The target was a DUF5655 domain-containing protein from Desulfobulbales.

Target sequence: MEQQQVESFVRDWPASSTAGKEGFIALWQQVQGLSDATLEFHARPGVSYSLRGICRDRASRPLFVMVDVIDDDPRWLSVCFYGEDVTDPEQRGDLVPGGLLGEDGLCFDIDEADPSVLDYVRRRIDEAYAAASIA

Starting minibinder: QKLKFENEEDRVYYLYQRVRQLAKYAKKINDSKDNDKENDEYREKFISLFRKLIEEIEELDDEELVKEFIIYLILTIFAFFR

Here is the predicted structure of the unmutated complex.
């Protein structure tokens, strides 16, 4: 069960490497709160942990967000969207041309250097979910 | 020590995020020119990840996807070194 896997991941998060943990929990709880969203969790220890938000009623692109914990030292978050699903009014994201199954992606890094981006990304998640729900 | 993927879409999302990780290292290299220790650490991370990523991309069974990822990787690196 995906929720149990995510709960175990958070519980087992090393006490010596707290970077990114609060941000991940916040984003995880936000996606869980979206009524028509389901979660996929793909654990690759030593590399990355990918939490994916899926809107199953969307015919062509059910994925609306990828929230990845990059298992660096320190850990950091990489949060990605399809570029046409979200806005970037403060130009904080990195455009990734053609990199998401042939579609442009827009991605944000959340690390110790710029923790303020978390709230910005939370607003992008709401945009992406709204876009996925309409399609 | 091969990673396991549920399907090709999962592998593509994984590879996409690995390229993002590489781009982050490239940005860190550019932003740390006044800190030799930090700069050297990210250069080592970059080179190591780049070699692994090429191998992982070449394992894709679809030649068209391989081309797309190589182009994306080059564009990512080119943006850093302009």
């Amino acid at each position: 069960m995906e929720q149990q896997q995510v709960e175990s991941f958070v519980r087992d998060w090393p006490a010596s490497s707290t970077a990114g943990k609060e941000g991940f929990i916040a984003l995880w709880q936000q996606v869980q709160g979206l009524s028509d969203a389901t979660l996929e969790f793909h654990a690759r220890p030593g590399v990355s942990y990918s939490l994916r938000g899926i809107c199953r009623d969307r015919a062509s692109r059910p994925l609306f967000v990828m929230v990845d914990v990059i298992d660096d030292d320190p850990r950091w978050l990489s949060v990605c969207f399809y570029g046409e699903d979200v806005t970037d009014p403060e130009q904080r994201g990195d455009l990734v041309p053609g990199g998401l199954l042939g579609e442009d992606g827009l991605c944000f890094d959340i690390d110790e250097a710029d923790p303020s981006v978390l709230d910005y990304v939370r607003r992008r998640i709401d945009e992406a979910y709204a876009a996925a729900s309409i399609a | 020590q091969k990673l396991k993927f549920e399907n090709e879409e999962d592998r593509v999302y994984y590879l996409y995020q690995r390229v993002r990780q590489l781009a982050k290292y490239a940005k860190k290299i550019n932003d740390s020119k006044d800190n030799d220790k930090e700069n050297d650490e990210y250069r080592e991370k970059f080179i190591s990840l780049f070699r692994k990523l090429i191998e992982e991309i070449e394992e894709l069974d679809d030649e068209e996807l391989v081309k797309e990822f190589i182009i994306y990787l080059i564009l990512t690196i080119f943006a850093f070194f302009r």

All structures and effects on binding described here are computed predictions, and none has been tested by experiment.

The first variant combined D10N, Y14K, R20M and K24L in the binder's first helix, and the modelled interface deteriorated sharply. In the starting design, Asp10 had formed salt bridges with the target's Arg44 and Arg52, Tyr14 had rested against its Val47, Arg20 had paired with its Asp94 and Asp109, and Lys24 with its Asp111. The variant could not be placed reliably. Removing so much complementary charge was a plausible cause, though no single change could be blamed. The starting design remained the incumbent.

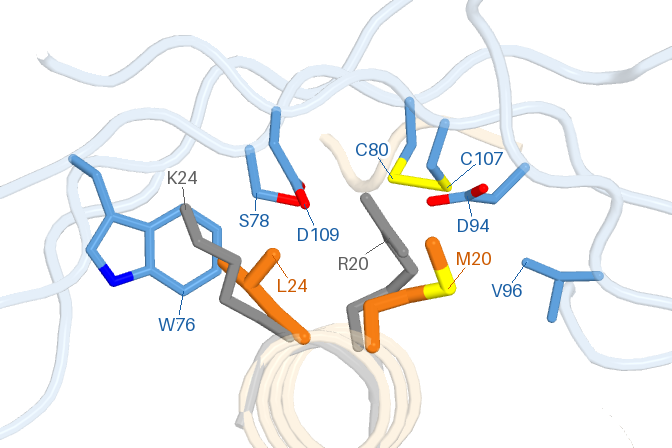
R20M and K24L laid onto the earlier pose near target Trp76, Asp94, Cys107 and Asp109, with old side chains gray, new ones orange and target residues blue. Only one of the repeated predictions is pictured each time, with dashes for its possible hydrogen bonds; the text goes by what most predictions agree on, which may be fewer bonds.

With Y13H alone, also in the first helix, the modelled interface improved. Tyrosine had lain against the target's Met66 and Leu100. Histidine kept the Met66 contact, reached Cys80, and hydrogen-bonded to Asp68 and the backbone of Gly99, suggesting that a compact ring with polar nitrogens suited this partly polar site. Elsewhere, binder Arg18 and Gln21 engaged target Asp72, while binder Lys24 lost its salt bridge. This variant became the incumbent.

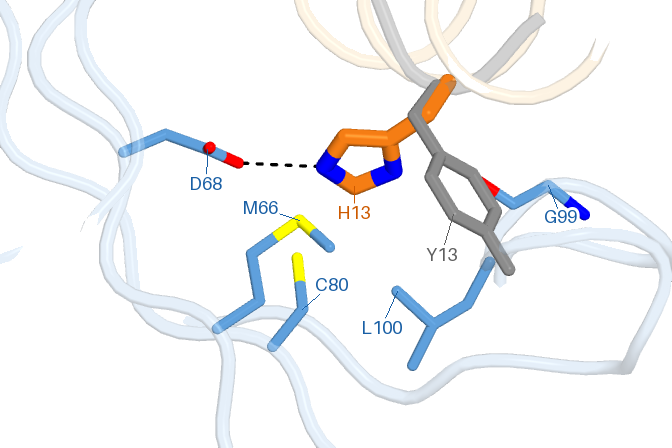
Y13H, with the old binder laid onto the new pose, beside target Met66, Asp68, Cys80 and Gly99.

Next came Y14F and K24S, which improved the modelled interface. Phenylalanine retained the tyrosine's contacts with target Val47 and Ser48 and added Ile70, as might be expected of a ring without a hydroxyl among aliphatic side chains. Serine only grazed target Trp76 and Asp109, where lysine had made a close contact and a salt bridge, respectively. The contributions could not be separated, and both changes were carried forward.

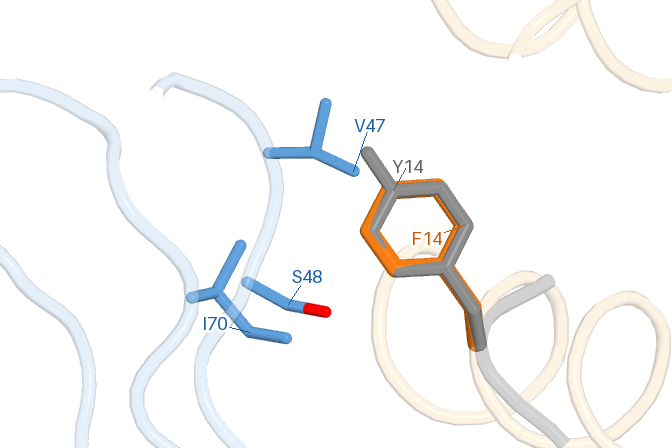
Y14F beside target Val47, Ser48 and Ile70.

The combination E6R, Y16F, K45I and L49I left the modelled interface essentially unchanged. Arg6, in the binder's opening loop, preserved a hydrogen bond to target His42. Phe16 still lay against target Val96 and Gly99, without the tyrosine's bond to the Pro97 backbone. In the second helix, Ile45 exchanged a bond to the target's Asp73 backbone for contact with Pro74, and Ile49 drew back from target Asp72. The lost bonds seemed dispensable or compensated, and the incumbent stayed.

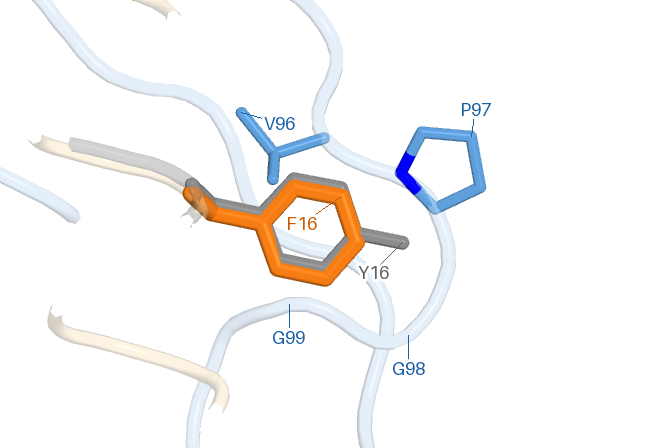
Y16F against target Val96, Pro97, Gly98 and Gly99.

When Y16S was paired with S24F, the modelled interface deteriorated greatly. Ser16 scarcely reached the target segment from Val96 to Gly99, which tyrosine had covered. Phe24 found the target's Pro74, Trp76 and Asp111, but those contacts did not rescue the design. Loss of the aromatic ring at binder position 16 offered one explanation and added bulk at 24 another. Neither change was kept.

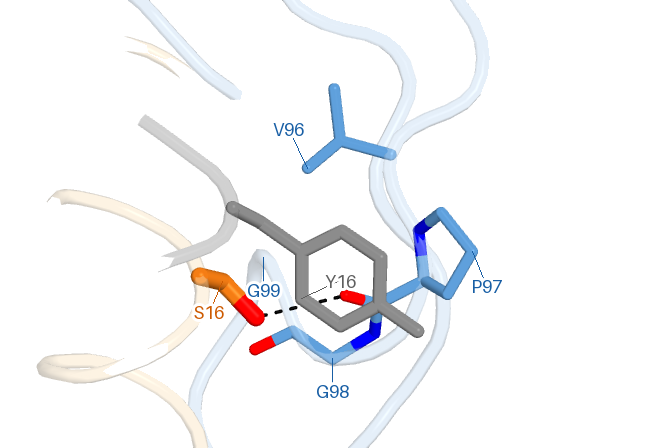
Y16S beside the target segment from Val96 to Gly99.

The changes E6D and H13N made the modelled interface deteriorate. The shorter Asp6 lost the hydrogen bond to target His42. Asn13 still bonded to target Asp68 and touched Leu101, but gave up Met66, Cys80 and the Gly99 backbone. An amide apparently reproduced only part of the histidine's role, although the loop change may have shared responsibility. The incumbent was retained.

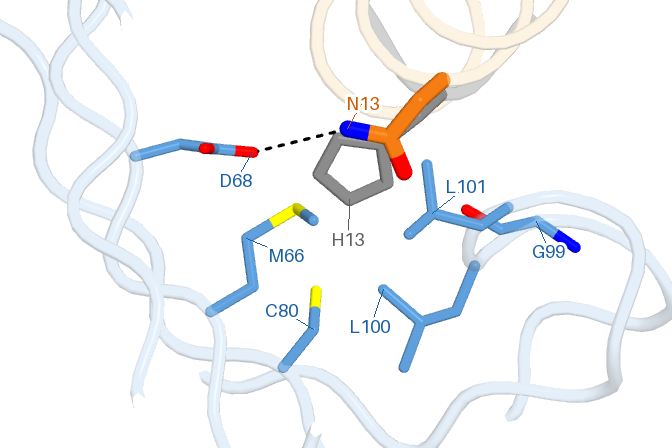
H13N among target Met66, Asp68, Cys80, Gly99 and Leu101.

A variant bearing F5H, E6A, E9Y and Q21E showed a large deterioration of the modelled interface and was set aside. His5 and Ala6 no longer held the target's Arg44 and His42, while Tyr9 kept contact with its Leu101 and added Gly102. Binder Gln21 had hydrogen-bonded to target Asp72, whereas glutamate brought a negative charge close to Asp71. Repulsion from this acidic loop and a loosened binder N-terminus could both have contributed.

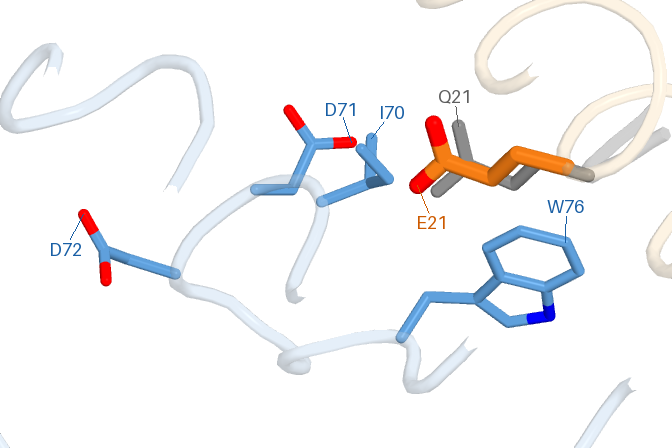
Q21E near target Ile70, Asp71, Asp72 and Trp76.

In the binder's third helix, Y72F and T76M made no appreciable difference to the modelled interface. Phe72 met target Val96 and Pro97 just as tyrosine had, implying little need for the hydroxyl. Met76 reached target Asp94, where threonine had made no lasting contact, but the added touch brought no evident benefit. The incumbent stood.

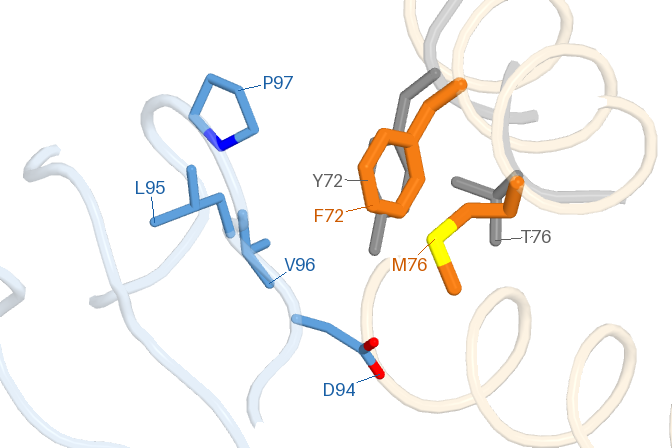
Y72F and T76M beside target Asp94, Leu95, Val96 and Pro97.

After the single change V12A, the modelled interface was about as good as before. This first-helix valine had only brushed target Gly98, and alanine had no regular partner, consistent with a peripheral position. Some contacts shifted elsewhere, including loss of the salt bridge between binder Asp10 and target Arg44, without a clear net cost. Valine was retained.

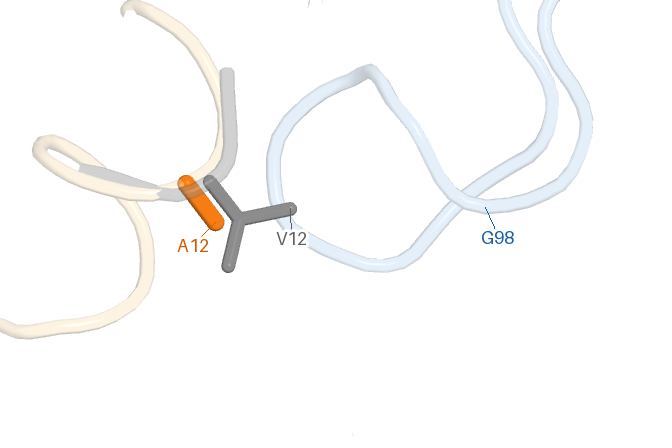
V12A near target Gly98.

Combining D10E, F69I, Y72F and T76M improved the modelled interface. Asp10 had bridged the target's Arg44 and Arg52; the longer glutamate kept Arg52 and leaned against Leu101. Binder position 69 had no persistent target contact before or after, Phe72 stayed on target Val96 and Pro97, and Met76 again met Asp94. Because Y72F and T76M had been neutral by themselves, the gain probably involved glutamate's reach, an indirect effect of Ile69, or an interplay among the changes. All four entered the new incumbent.

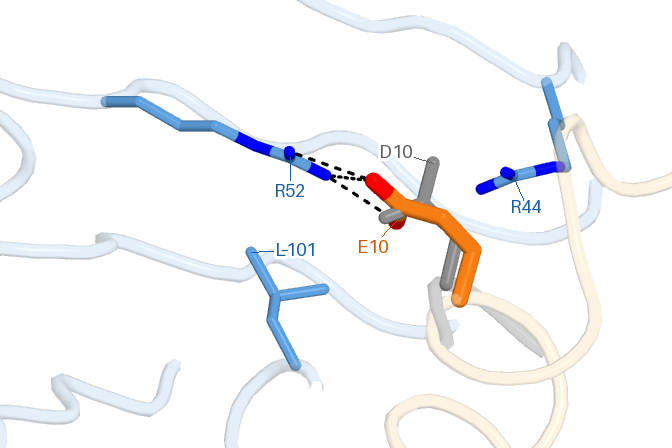
D10E with target Arg44, Arg52 and Leu101.

Under Y16F, Q17M, Y25K and F72L, the modelled interface deteriorated severely. Binder Gln17 had hydrogen-bonded to Asp68 and Ser78 on the target's strands; methionine touched Asp68, Ile70 and Cys80 without those bonds. Leu72 lost the ring's hold on target Val96 and Pro97. Phe16 remained against that same segment, and binder position 25 stayed marginal. Weakening the polar and aromatic contacts together may have been costly, and the variant was dropped.

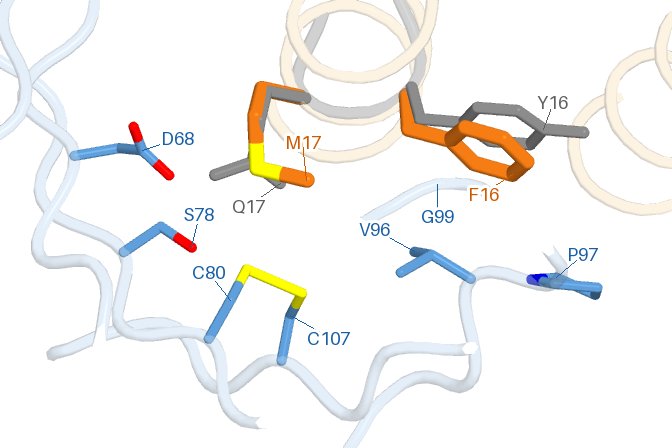
Q17M and Y16F near target Asp68, Ser78, Cys80, Val96 and Gly99.

Pairing Q17M with A79P left the modelled interface roughly level with the incumbent's. Met17 again gave up the hydrogen bonds, resting on target Ile70 and Cys80, while binder position 79, in the third helix, had no stable target contact in either form. Methionine was thus tolerated, which pointed to the other changes, perhaps F72L, or to their combination as the source of the preceding loss. Neither change was adopted.

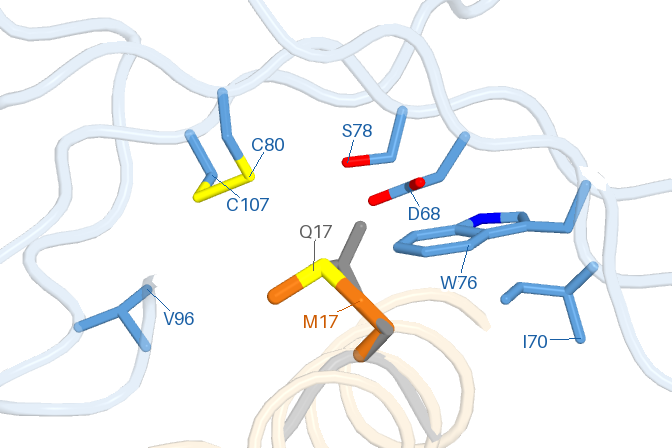
Q17M among target Asp68, Ile70, Ser78 and Cys80.

The set L3I, Q17L, K28L and I77V produced no clear shift in the modelled interface. Ile3 preserved contact with target Val47, and Leu17 lay against target Asp68 and Ile70 without hydrogen bonding. Leu28 forfeited a salt bridge to target Asp111, while binder position 77 remained unengaged. Position 17 seemed to accept a nonpolar side chain of moderate size, but the incumbent kept its place.

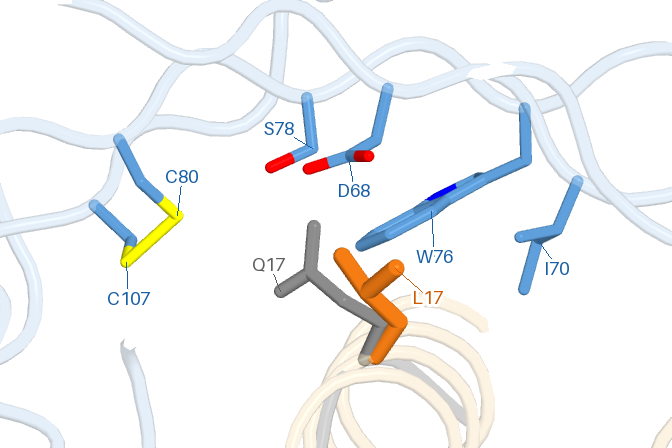
Q17L beside target Asp68, Ile70, Trp76 and Ser78.

With Q17F, R18Y, R20S and K52R, the modelled interface deteriorated drastically. No dependable binding arrangement emerged. In the incumbent, Arg18 had paired with target Asp71, which Lys52 only skimmed. Binder Arg20 had bridged target Asp94 and Asp109, bonded to Ser78 and lain along Trp76 and Cys107. Stripping both arginines from this acidic surface while replacing Gln17 with a rigid ring plausibly explained the result. The variant was discarded.

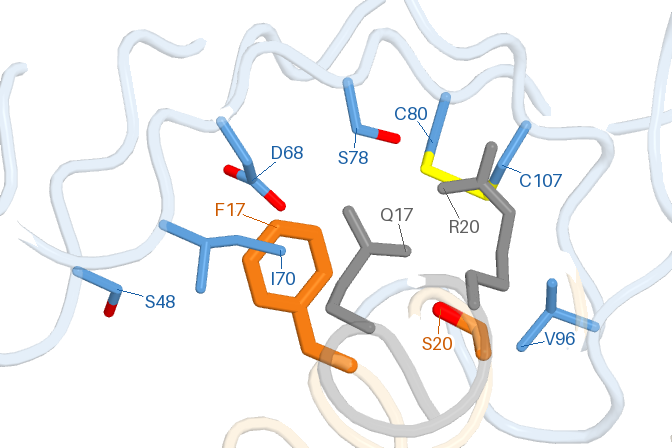
Q17F and R20S with target Asp68, Ile70, Ser78, Cys80 and Cys107.

On its own, Q17Y caused a large deterioration of the modelled interface. Tyrosine kept a hydrogen bond to target Asp68 and pressed against Ile70, Trp76, Ser78 and Cys80, but lost the bond to Ser78. Since methionine and leucine had also lost that bond without evident harm, the ring's bulk and rigidity were the likelier problem. Touching more of the target did not amount to fitting it better, and glutamine stayed.

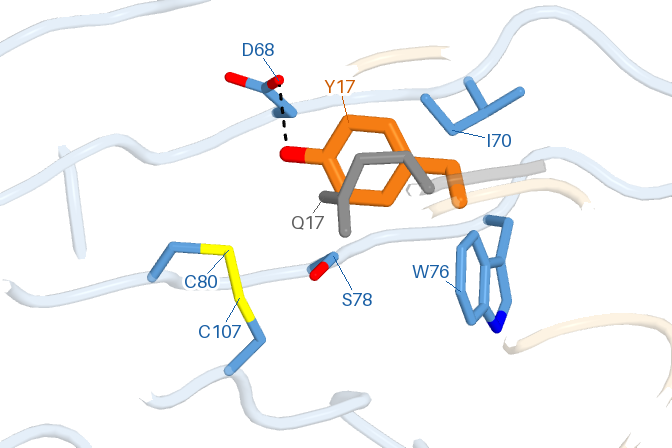
Q17Y among target Asp68, Ile70, Trp76, Ser78 and Cys80.

The changes D34G and D36K, where a binder loop entered the second helix, left the modelled interface much as it was. Neither position held a target residue before or after, so the added flexibility and altered charge presumably lay too far from the interface to matter. They were not carried forward.

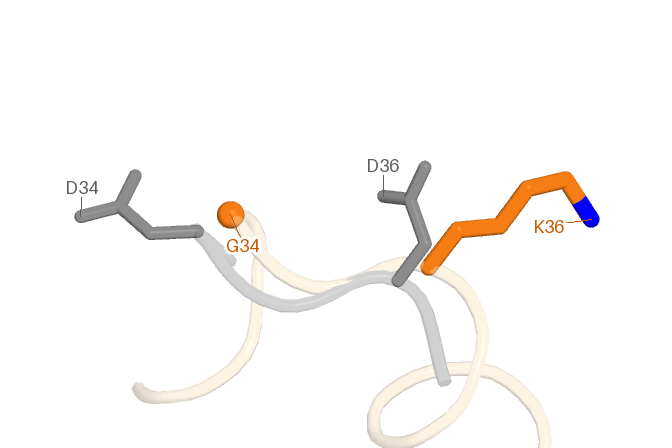
D34G and D36K, with no target residue close enough to be drawn.

For the loop changes K4E and N35D, the modelled interface held steady. Binder residue 4 bonded to target Arg44 through its backbone, which probably explained why the contact survived a reversal of side-chain charge. Binder residue 35 had no consistent target partner in either form. The incumbent remained.

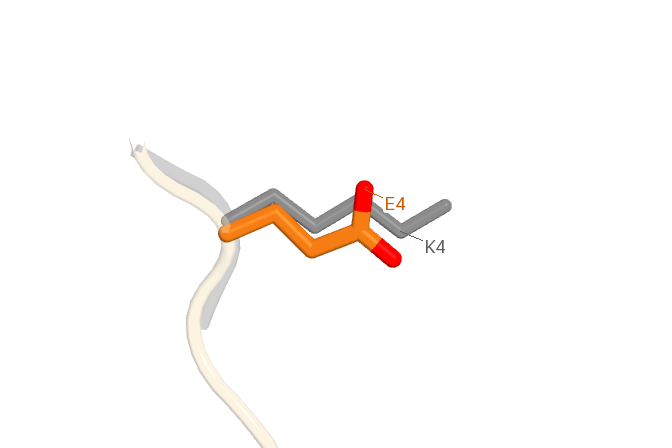
K4E, with no target residue near enough to be shown.

Joining Q17L to R20H made the modelled interface deteriorate steeply. Leu17 again replaced glutamine's hydrogen bonds with simple contact at target Asp68 and Ile70. His20 hydrogen-bonded to target Asp94 and touched Cys107 and Phe108, but lacked arginine's salt bridges and its hold on Trp76 and Ser78. As Q17L had been tolerated in another combination, suspicion fell on the shorter, largely uncharged histidine. Neither change was retained.

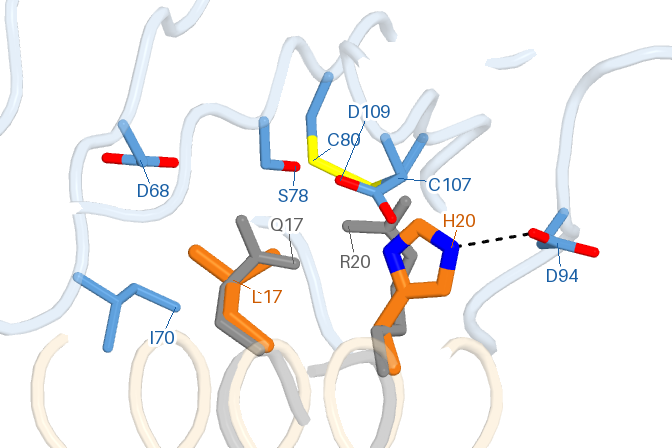
R20H and Q17L near target Asp68, Ile70, Ser78, Asp94, Cys107 and Asp109.

The change Y25W neither improved nor worsened the modelled interface appreciably. The larger ring settled against target Pro74, which this first-helix tyrosine had only grazed, while binder Glu6 lost its salt bridge to target Arg44. Extra contact at this edge appeared to offer little, and tyrosine was kept.

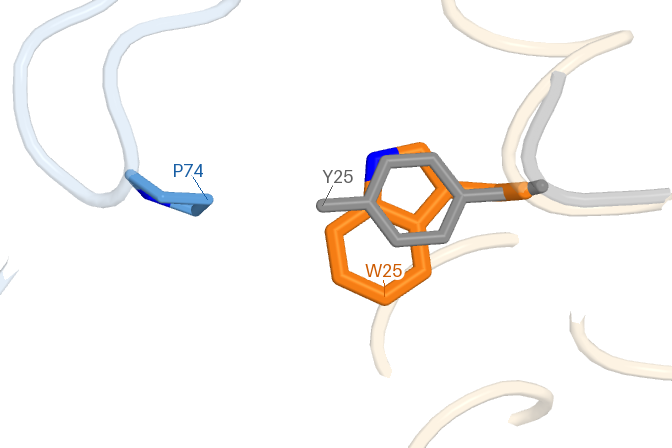
Y25W beside target Pro74.

The best design overall was the incumbent carrying D10E, Y13H, Y14F, K24S, F69I, Y72F and T76M. Its interface was confidently predicted and, in the models, greatly improved over the start.

Final sequence: QKLKFENEEERVHFLYQRVRQLASYAKKINDSKDNDKENDEYREKFISLFRKLIEEIEELDDEELVKEIIIFLILMIFAFFR

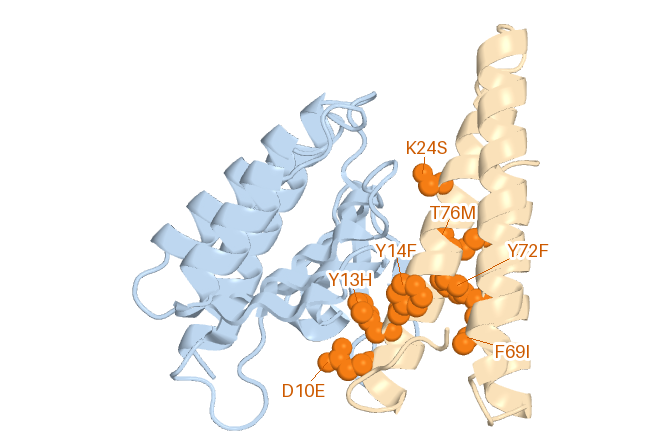
The whole final complex, with the target pale blue, the binder pale orange and side chains that differ from the start as orange spheres.

The predictions favored a binder whose first helix matched both the charges and the shape of the target's strands and adjoining loops. Histidine at position 13, the only improvement isolated by a single change, combined contact with target Met66 and hydrogen bonds to Asp68 and Gly99. Aromatic rings at binder positions 14 and 16 covered the target's Val47 and Ile70 and its Val96 and Gly99, respectively, supported by a third-helix ring at 72. Binder position 17 suited glutamine and tolerated methionine or leucine. The preferred charges were glutamate at 10, facing target Arg52, and arginines at 18 and 20, facing target Asp71 and the Asp94 and Asp109 pair.

The clearest thing to avoid was tyrosine, and probably any bulky ring, at binder position 17. With less certainty, because the changes came in groups, the predictions also disfavored replacing Arg20, shrinking residue 16, putting a large ring in place of Ser24, or setting an acid at 21 beside the target's acidic loop. Added contact at the margins brought little predicted gain by itself.